Biochemist: Which surface does this minibinder cover on its target, the RNA 2',3'-cyclic phosphodiesterase from Desulfovibrionaceae? Here are the sequences.

Target: MPRLFVGIGLPPAHQAVAAGLVARLRPLACGPATWTRPDNAHLTLKFLGETDAARLPDITAALGRVAFAPFPLAVAGGGFFPSPSRPRVVWAGLAEGADSCRTLAAAVDAALARIGFAVEARPFAAHLTLGRLRDASRGCDVRGMLAVLGETVWPPATVEALTLYESTLGPQGPRYVALARFAGQEA

Starting binder, 65 residues: SVEDIVPFLQRTDELGDDEIRDYLKDFSDRELREVIAILEAKGMGRNEYRVKRLILEALAERARQ

Predicted starting complex, target first:
């Protein structure tokens, strides 16, 4: 069964910045980590999980009814999940566009709920995952990583579409394939 | 506290089950049961049911030891 999620792909300029940022973060992690590939860089709006392929036409139709106007996105700073004292995921944040992403995520959630997908129970938090740190990564230079995140400059971007992705496991970790793209509409 | 960790556990969609199981090793049986209670009180979506299942499996495994 395909593993599906709805997200926002980042443009090549952002992928290049993410690649450079990961290269700077890697030596500060001080242990095993899995780093996001530049071409996998995205913001997740809703994760659907393993889904019957027979549902794809209904999912595509529901997402096609989601209306939104294109909006600005500014990536800036970052942090850790669950916290800097227990860094398991390192991520970049948003200085602009987080409220618009939250509204879009809610619209996606509502559209998929109408065709039987579970409603999200958690508050939406827009973020760009950069890496996953294993337990053996305890002792990471968290202050150094925060400094690198804080000084990284990202180009401006516009969110013009949402994308239905399939996640498949490959020899070098997950690969994301765009199944369908849903453009925003000018006001 | 456990309330601080629940928002992280709700965001584990992209993590594999083994990565989540590894993280759960840091918590006592009491803390894991408290996580379930908080998730249930906040409402349960797809990933919250998955996290609850992994917690119950971990607790069952510990009980056999």
């Amino acid at each position: 069964m395909p593993r599906l999620f709805v997200g926002i792909g980042l443009p090549p300029a952002h992928q290049a910045v993410a690649a450079g940022l990961v290269a700077r973060l890697r030596p500060l992690a001080c242990g095993p980590a899995t780093w996001t590939r530049p071409d996998n860089a995205h913001l997740t709006l809703k994760f659907l999980g393993e889904t019957d392929a027979a549902r794809l036409p209904d999912i595509t139709a529901a997402l096609g009814r989601v209306a939104f106007a294109p909006f600005p996105l500014a990536v800036a700073g970052g942090g850790f999940f669950p916290s800097p004292s227990r860094p398991r995921v390192v991520w970049a944040g948003l200085a602009e566009g987080a409220d618009s992403c939250r509204t879009l995520a809610a619209a996606v959630d509502a559209a998929l709920a109408r065709i039987g997908f579970a409603v999200e129970a958690r508050p939406f938090a827009a973020h760009l995952t950069l890496g996953r740190l294993r337990d053996a990564s305890r002792g990471c230079d968290v202050r150094g990583m925060l400094a690198v995140l804080g000084e990284t400059v990202w180009p401006p971007a516009t969110v013009e579409a949402l994308t239905l992705y399939e996640s498949t496991l490959g020899p070098q970790g997950p690969r994301y394939v765009a199944l369908a793209r849903f453009a925003g509409q000018e006001a | 506290s456990v309330e601080d960790i629940v928002p992280f556990l709700q965001r584990t969609d992209e993590l594999g089950d083994d990565e989540i199981r590894d993280y759960l090793k840091d918590f006592s049986d009491r803390e894991l049961r408290e996580v379930i209670a908080i998730l249930e009180a906040k409402g349960m979506g797809r990933n919250e049911y998955r996290v609850k299942r992994l917690i119950l499996e971990a607790l069952a495994e510990r009980a056999r030891q």

Structural biologist: It covers strands and neighboring loops where the target's hydrophobic F47, F81, P82 and V89 lie among the arginines R88, R122 and R132. Every structure and effect on binding here is computed, not measured, and reflects how a structure prediction model judges the interface.

Biochemist: What does the replacement E19M do, in the binder's second helix?

Structural biologist: It ranks worse than the starting design, which remains the incumbent, our best so far. Binder E19 only grazes target R132, and the methionine variant has no reliable pose. Removing a negative charge near that arginine may matter despite the light contact.

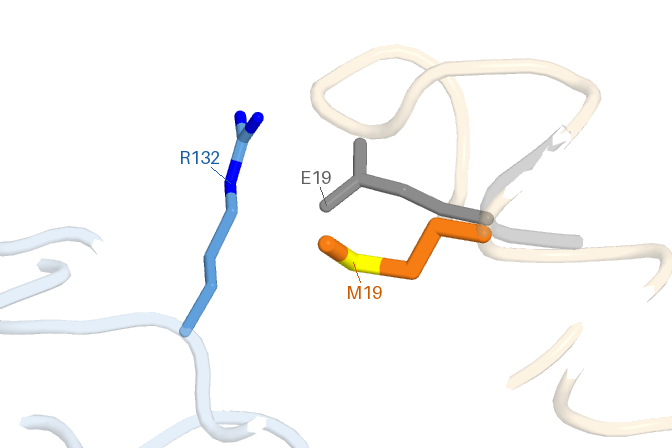
Binder E19M, overlaid on the earlier pose near target R132, with the old side chain gray, the new one orange and target residues blue. These views use one predicted model apiece and draw its polar contacts as dashes; the description keeps to bonds found in a majority of the models.

Biochemist: And E48R, in the fourth helix?

Structural biologist: That is predicted to impair binding. Binder E48 rests against target A121, whereas the variant cannot be placed with confidence. An arginine might be repelled by the target's adjacent R122.

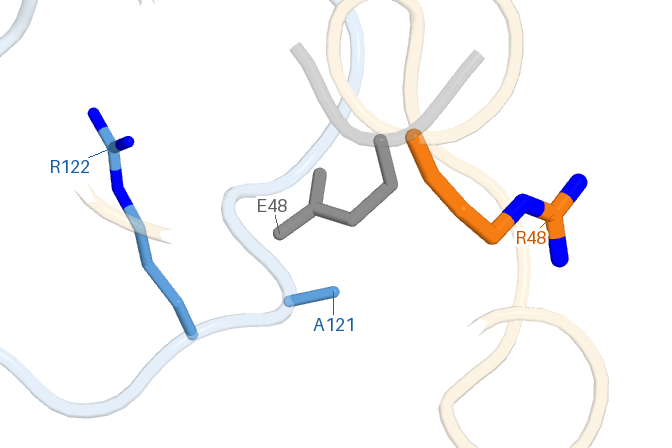
Binder E48R beside target A121 and R122.

Biochemist: How about E14G with Y23F?

Structural biologist: The pair ranks worse. In the loop after the binder's first helix, E14 hydrogen-bonds to target H42 and T44, lies against F47 and forms a salt bridge with R132. Binder Y23, in the second helix, leans on target R88. Glycine removes a whole side chain and phenylalanine only a hydroxyl, but the pose is uncertain and their effects cannot be separated.

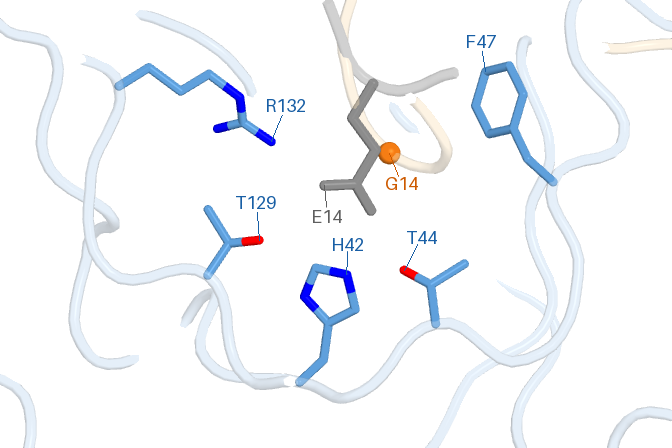
Binder E14G among target H42, T44, F47, T129 and R132.

Biochemist: What happens with E19D and D26G, both in the second helix?

Structural biologist: Binding is predicted to suffer, so the starting design stays. Glycine removes the carboxylate that binder D26 pairs with target R88, and may loosen the helix. Aspartate at binder position 19 keeps its charge but has less reach toward target R132. Either could contribute, and there is no dependable pose to consult.

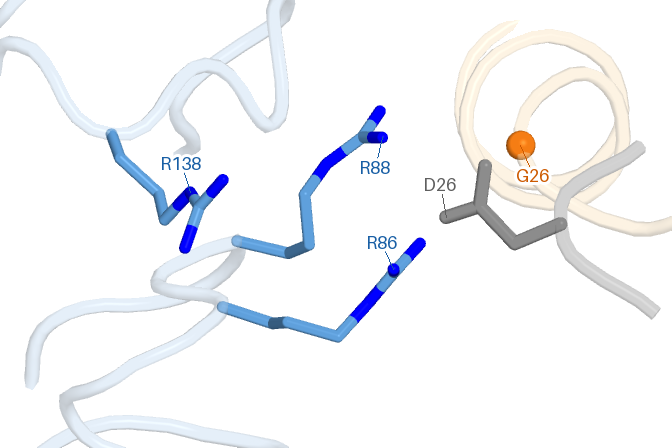
Binder D26G with target R86, R88 and R138.

Biochemist: Suppose D13R comes with K42L.

Structural biologist: This variant ranks worse too. The binder's loop residue D13 touches target F47 and makes a salt bridge with R122, while binder K42, in the third helix, just brushes target A121. The new arrangement is unresolved. Charge reversal beside R122 could be unfavorable, though the leucine may share the blame.

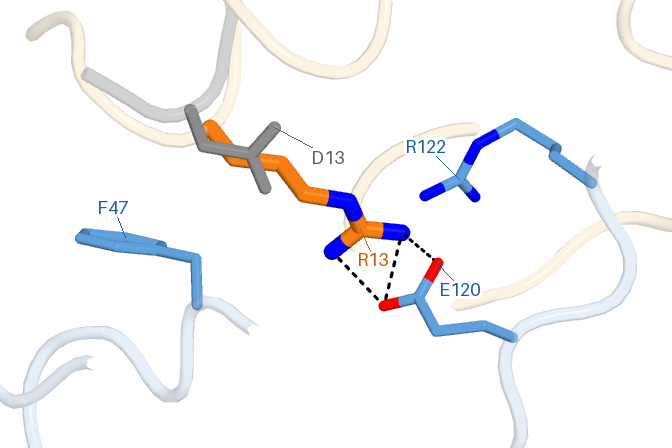
Binder D13R near target F47, E120 and R122.

Biochemist: And P7F with D13G?

Structural biologist: That ranks far better, and both replacements enter the incumbent. Binder P7, in the first helix, has no consistent target contact, but F7 settles against target F81 and A125. Binder G13 gives up the salt bridge to target R122 and only skims R3 and F47. Elsewhere, binder D4 now meets target P82 and binder E31 pairs with target R86, while binder E14 loses its hydrogen bonds to target H42 and T44.

Phenylalanine plausibly buries more hydrophobic surface, and glycine may let the loop adjust, but this variant isolates neither. It does suggest that the D13 salt bridge is dispensable in this setting.

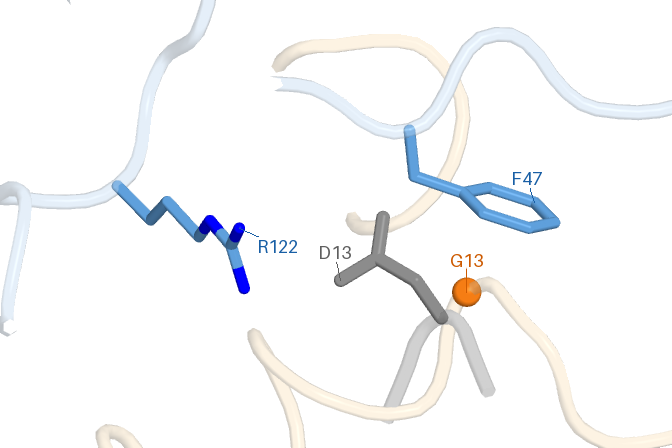
Binder D13G beside target F47 and R122.

Biochemist: On that background, what about F27Y and R30E?

Structural biologist: They are predicted to improve binding, and both are carried forward. Binder loop position 27 lies against target R86 with either ring, and position 30, in the third helix, has no lasting contact either way. The gains appear nearby: binder D22 adds a salt bridge and a backbone hydrogen bond with target R88, and binder D26 adds a backbone hydrogen bond with target R86. A more negative binder may suit this arginine-rich surface, but the replaced residues' own contacts do not explain the result.

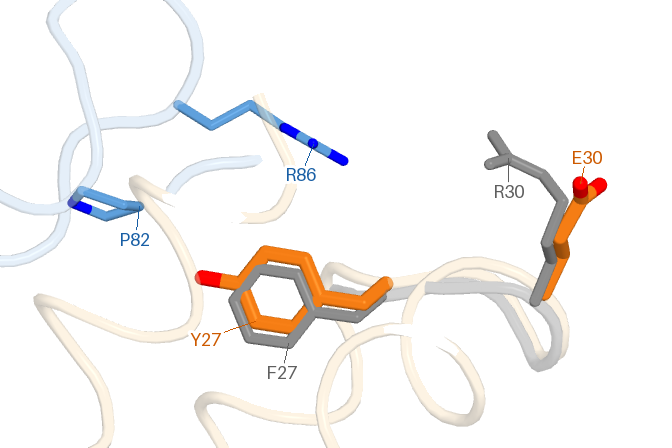
Binder F27Y and R30E with target P82 and R86.

Biochemist: How does R11N with Y23V fare?

Structural biologist: It ranks far worse than the incumbent. Binder R11, in the first helix, lies along target R122 despite their like charges and hydrogen-bonds to the backbone of P123. The shorter asparagine hydrogen-bonds to R122 instead. Binder V23 still touches target R88, as the tyrosine does. Lost reach at 11 could matter, as could valine's smaller surface and poorer fit to a helix.

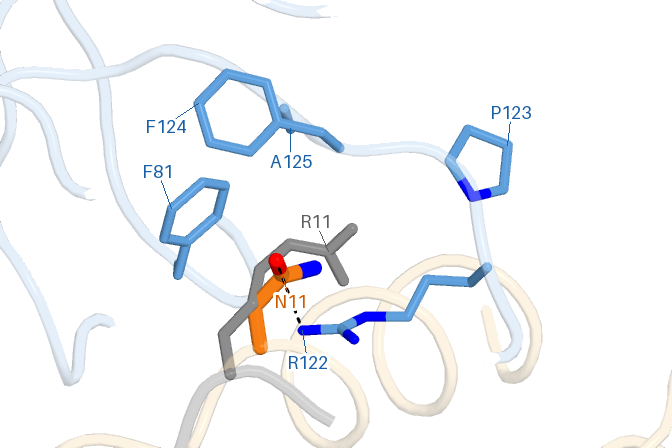
Binder R11N with target F81, R122, P123, F124 and A125.

Biochemist: What about F8V together with D22W?

Structural biologist: These are predicted to impair binding greatly. Binder F8, in the first helix, nestles among target F81, P82, R88 and V89, a space valine would probably underfill. Tryptophan, meanwhile, cannot reproduce binder D22's salt bridge to target R88. No trustworthy pose emerges, and either loss could be responsible.

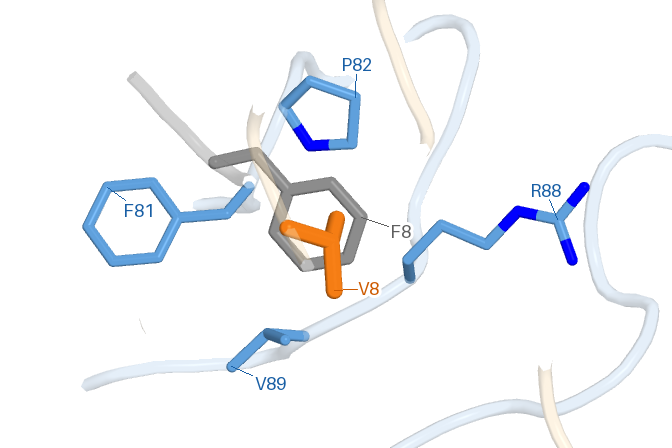
Binder F8V among target F81, P82, R88 and V89.

Biochemist: And E14I alone?

Structural biologist: It ranks far worse. In the incumbent, binder E14 has a backbone hydrogen bond with target R3, contact with F47 and a salt bridge to R132. With isoleucine, the binder's placement becomes uncertain. I infer that this largely polar site prefers a flexible carboxylate to a branched hydrocarbon, which also fits the variant containing E14G.

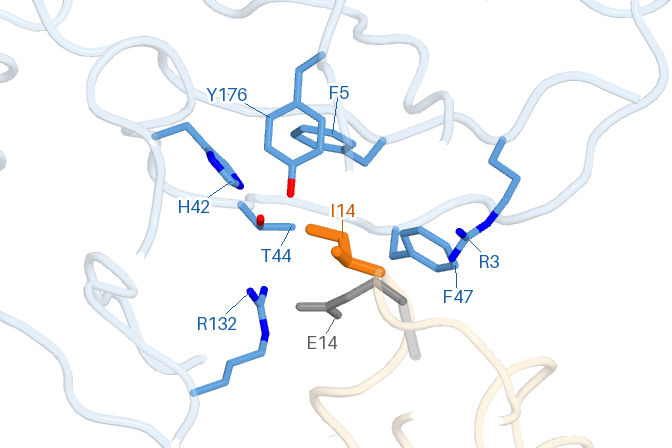
Binder E14I with target residues including R3, T44, F47 and R132.

Biochemist: What comes of I5T with Y23R?

Structural biologist: The prediction is much poorer binding, with no settled pose. Binder I5, in the first helix, makes only glancing contact with target P82 and R86. Y23R puts a positive charge where the binder's ring meets target R88, so repulsion is plausible, but threonine might also disturb the binder's own packing.

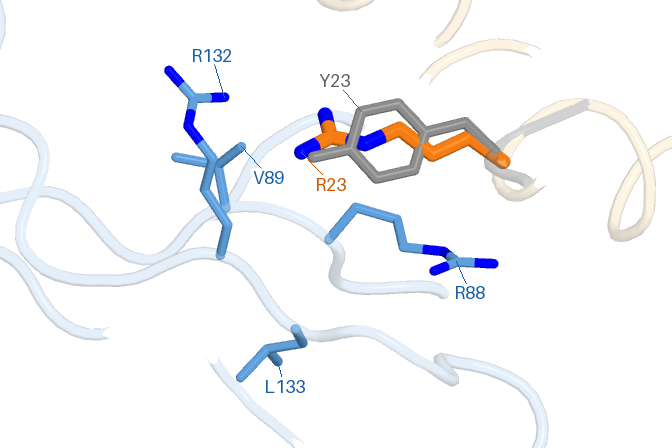
Binder Y23R, overlaid on the earlier pose, with target R88, V89, R132 and L133.

Biochemist: What does R11Y do by itself?

Structural biologist: That variant ranks far worse. The tyrosine contacts target R122 and H127 but lacks arginine's hydrogen bond to the P123 backbone. Binder Y23 gains a hydrogen bond to the backbone of target R88, while binder D22 and D26 lose their backbone hydrogen bonds with target R88 and R86, respectively. This isolates position 11, and suggests that arginine's reach to P123 is worth the like charge nearby.

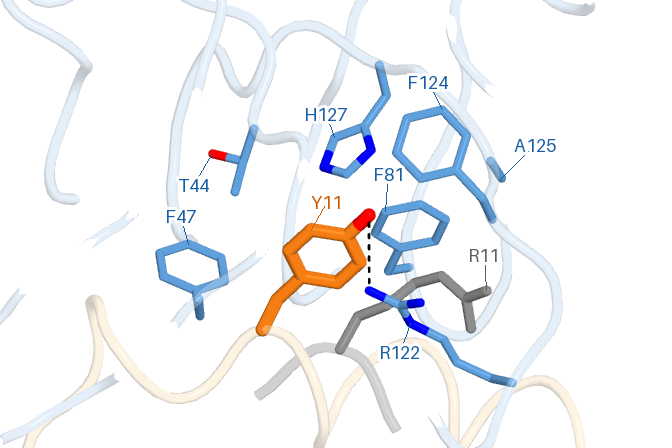
Binder R11Y with target residues including F81, R122 and H127.

Biochemist: And R11N paired with Y23P?

Structural biologist: Predicted binding is severely impaired. The binder loses both the arginine that reaches target P123 and the ring that meets target R88, and proline may distort its second helix. The pose is too uncertain to describe new contacts.

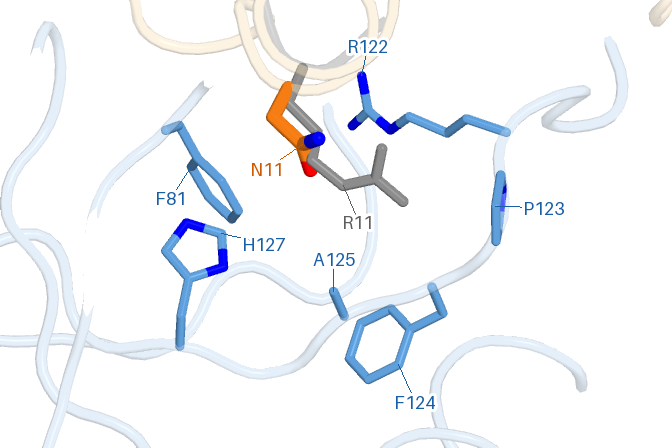
Binder R11N with target F81, R122, P123, F124, A125 and H127.

Biochemist: How about R11A with L15I?

Structural biologist: Again, it ranks far worse. Binder A11 scarcely reaches target F47, R122 and R132, and the P123 hydrogen bond is gone. In the loop, binder I15 keeps leucine's contact with target R132 and adds a backbone hydrogen bond with R3.

Binder G13 also gains a backbone hydrogen bond with target R3, while binder E14 loses its own and bonds to target Y176. Binder D22 loses its backbone bond with target R88, and binder R50 approaches the like-charged target R3. New hydrogen bonds evidently need not mean a better rank. Losing R11 fits the earlier pattern, though isoleucine's share is unknown.

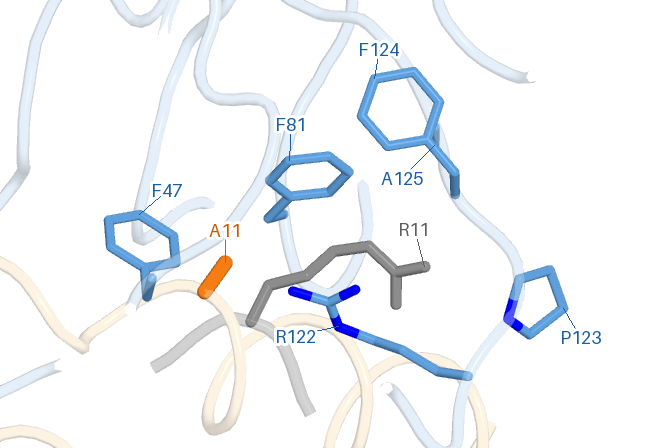
Binder R11A with target F47, F81, R122, P123, F124 and A125.

Biochemist: What about F7V?

Structural biologist: It is predicted to impair binding sharply. Binder F7 covers target F81 and A125, and with valine no convincing pose is found. Both proline and valine lack the ring's reach, so this supports a contribution from phenylalanine to the earlier gain, without settling what D13G adds.

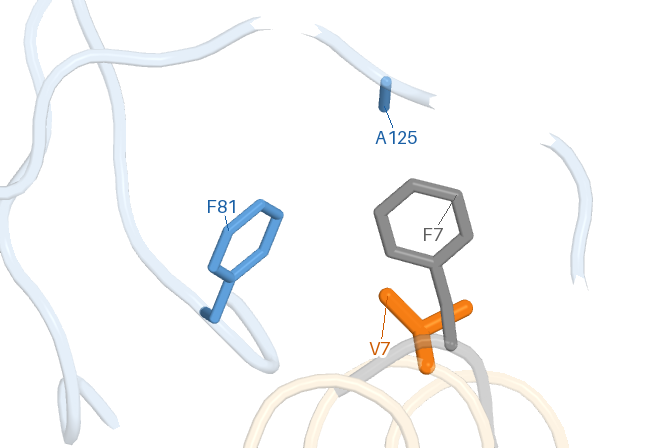
Binder F7V beside target F81 and A125.

Biochemist: And L15Y?

Structural biologist: It ranks far better and becomes the incumbent. Binder L15 contacts target R132, while Y15 reaches both R132 and V89. Binder E19 now forms a salt bridge with target R132 as binder E14 gives that bridge up, and binder Y27 gains contact with target P82. A broad aromatic ring can lie against both an arginine and a hydrophobic side chain, which may explain why it suits this spot.

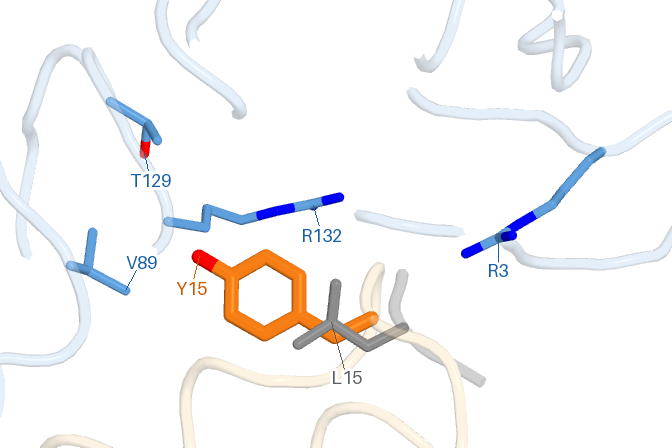
Binder L15Y with target R3, V89, T129 and R132.

Biochemist: Which design is best overall?

Structural biologist: The one carrying P7F, D13G, L15Y, F27Y and R30E. It ranks far better than the start, and its interface is predicted with confidence.

Final binder: SVEDIVFFLQRTGEYGDDEIRDYLKDYSDEELREVIAILEAKGMGRNEYRVKRLILEALAERARQ

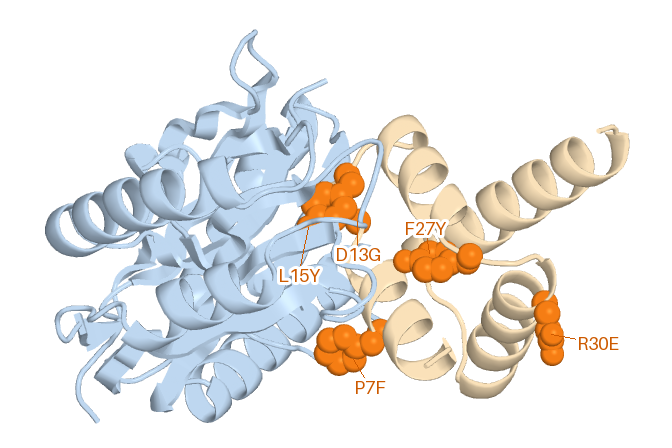
The whole final complex, with the target pale blue, the binder pale orange and side chains that differ from the start as orange spheres.

Biochemist: So what does this target want from a binder?

Structural biologist: The predictions favor aromatic rings over the target's hydrophobic patch: binder F7 against F81 and A125, binder F8 among F81, P82, R88 and V89, and binder Y15 against V89 and R132. They favor arginine at binder position 11, reaching the target's P123 backbone, and glutamate at 14, meeting target R3, T44 and F47. Single replacements support the choices at 7, 11, 14 and 15, whereas the case for F8 rests on its contacts and a paired change.

Around these, the preferred design meets the target's arginines with acids and rings. Binder E19 pairs with target R132, binder D22, D26 and Y23 engage target R88, and binder E31 and Y27 engage target R86, though most of these contributions are not isolated.

The predictions argue against shrinking the phenylalanines, replacing R11, or making E14 or E19 hydrophobic. More tentatively, they discourage adding positive charges beside the target's arginines and putting glycine or proline in the binder's second helix.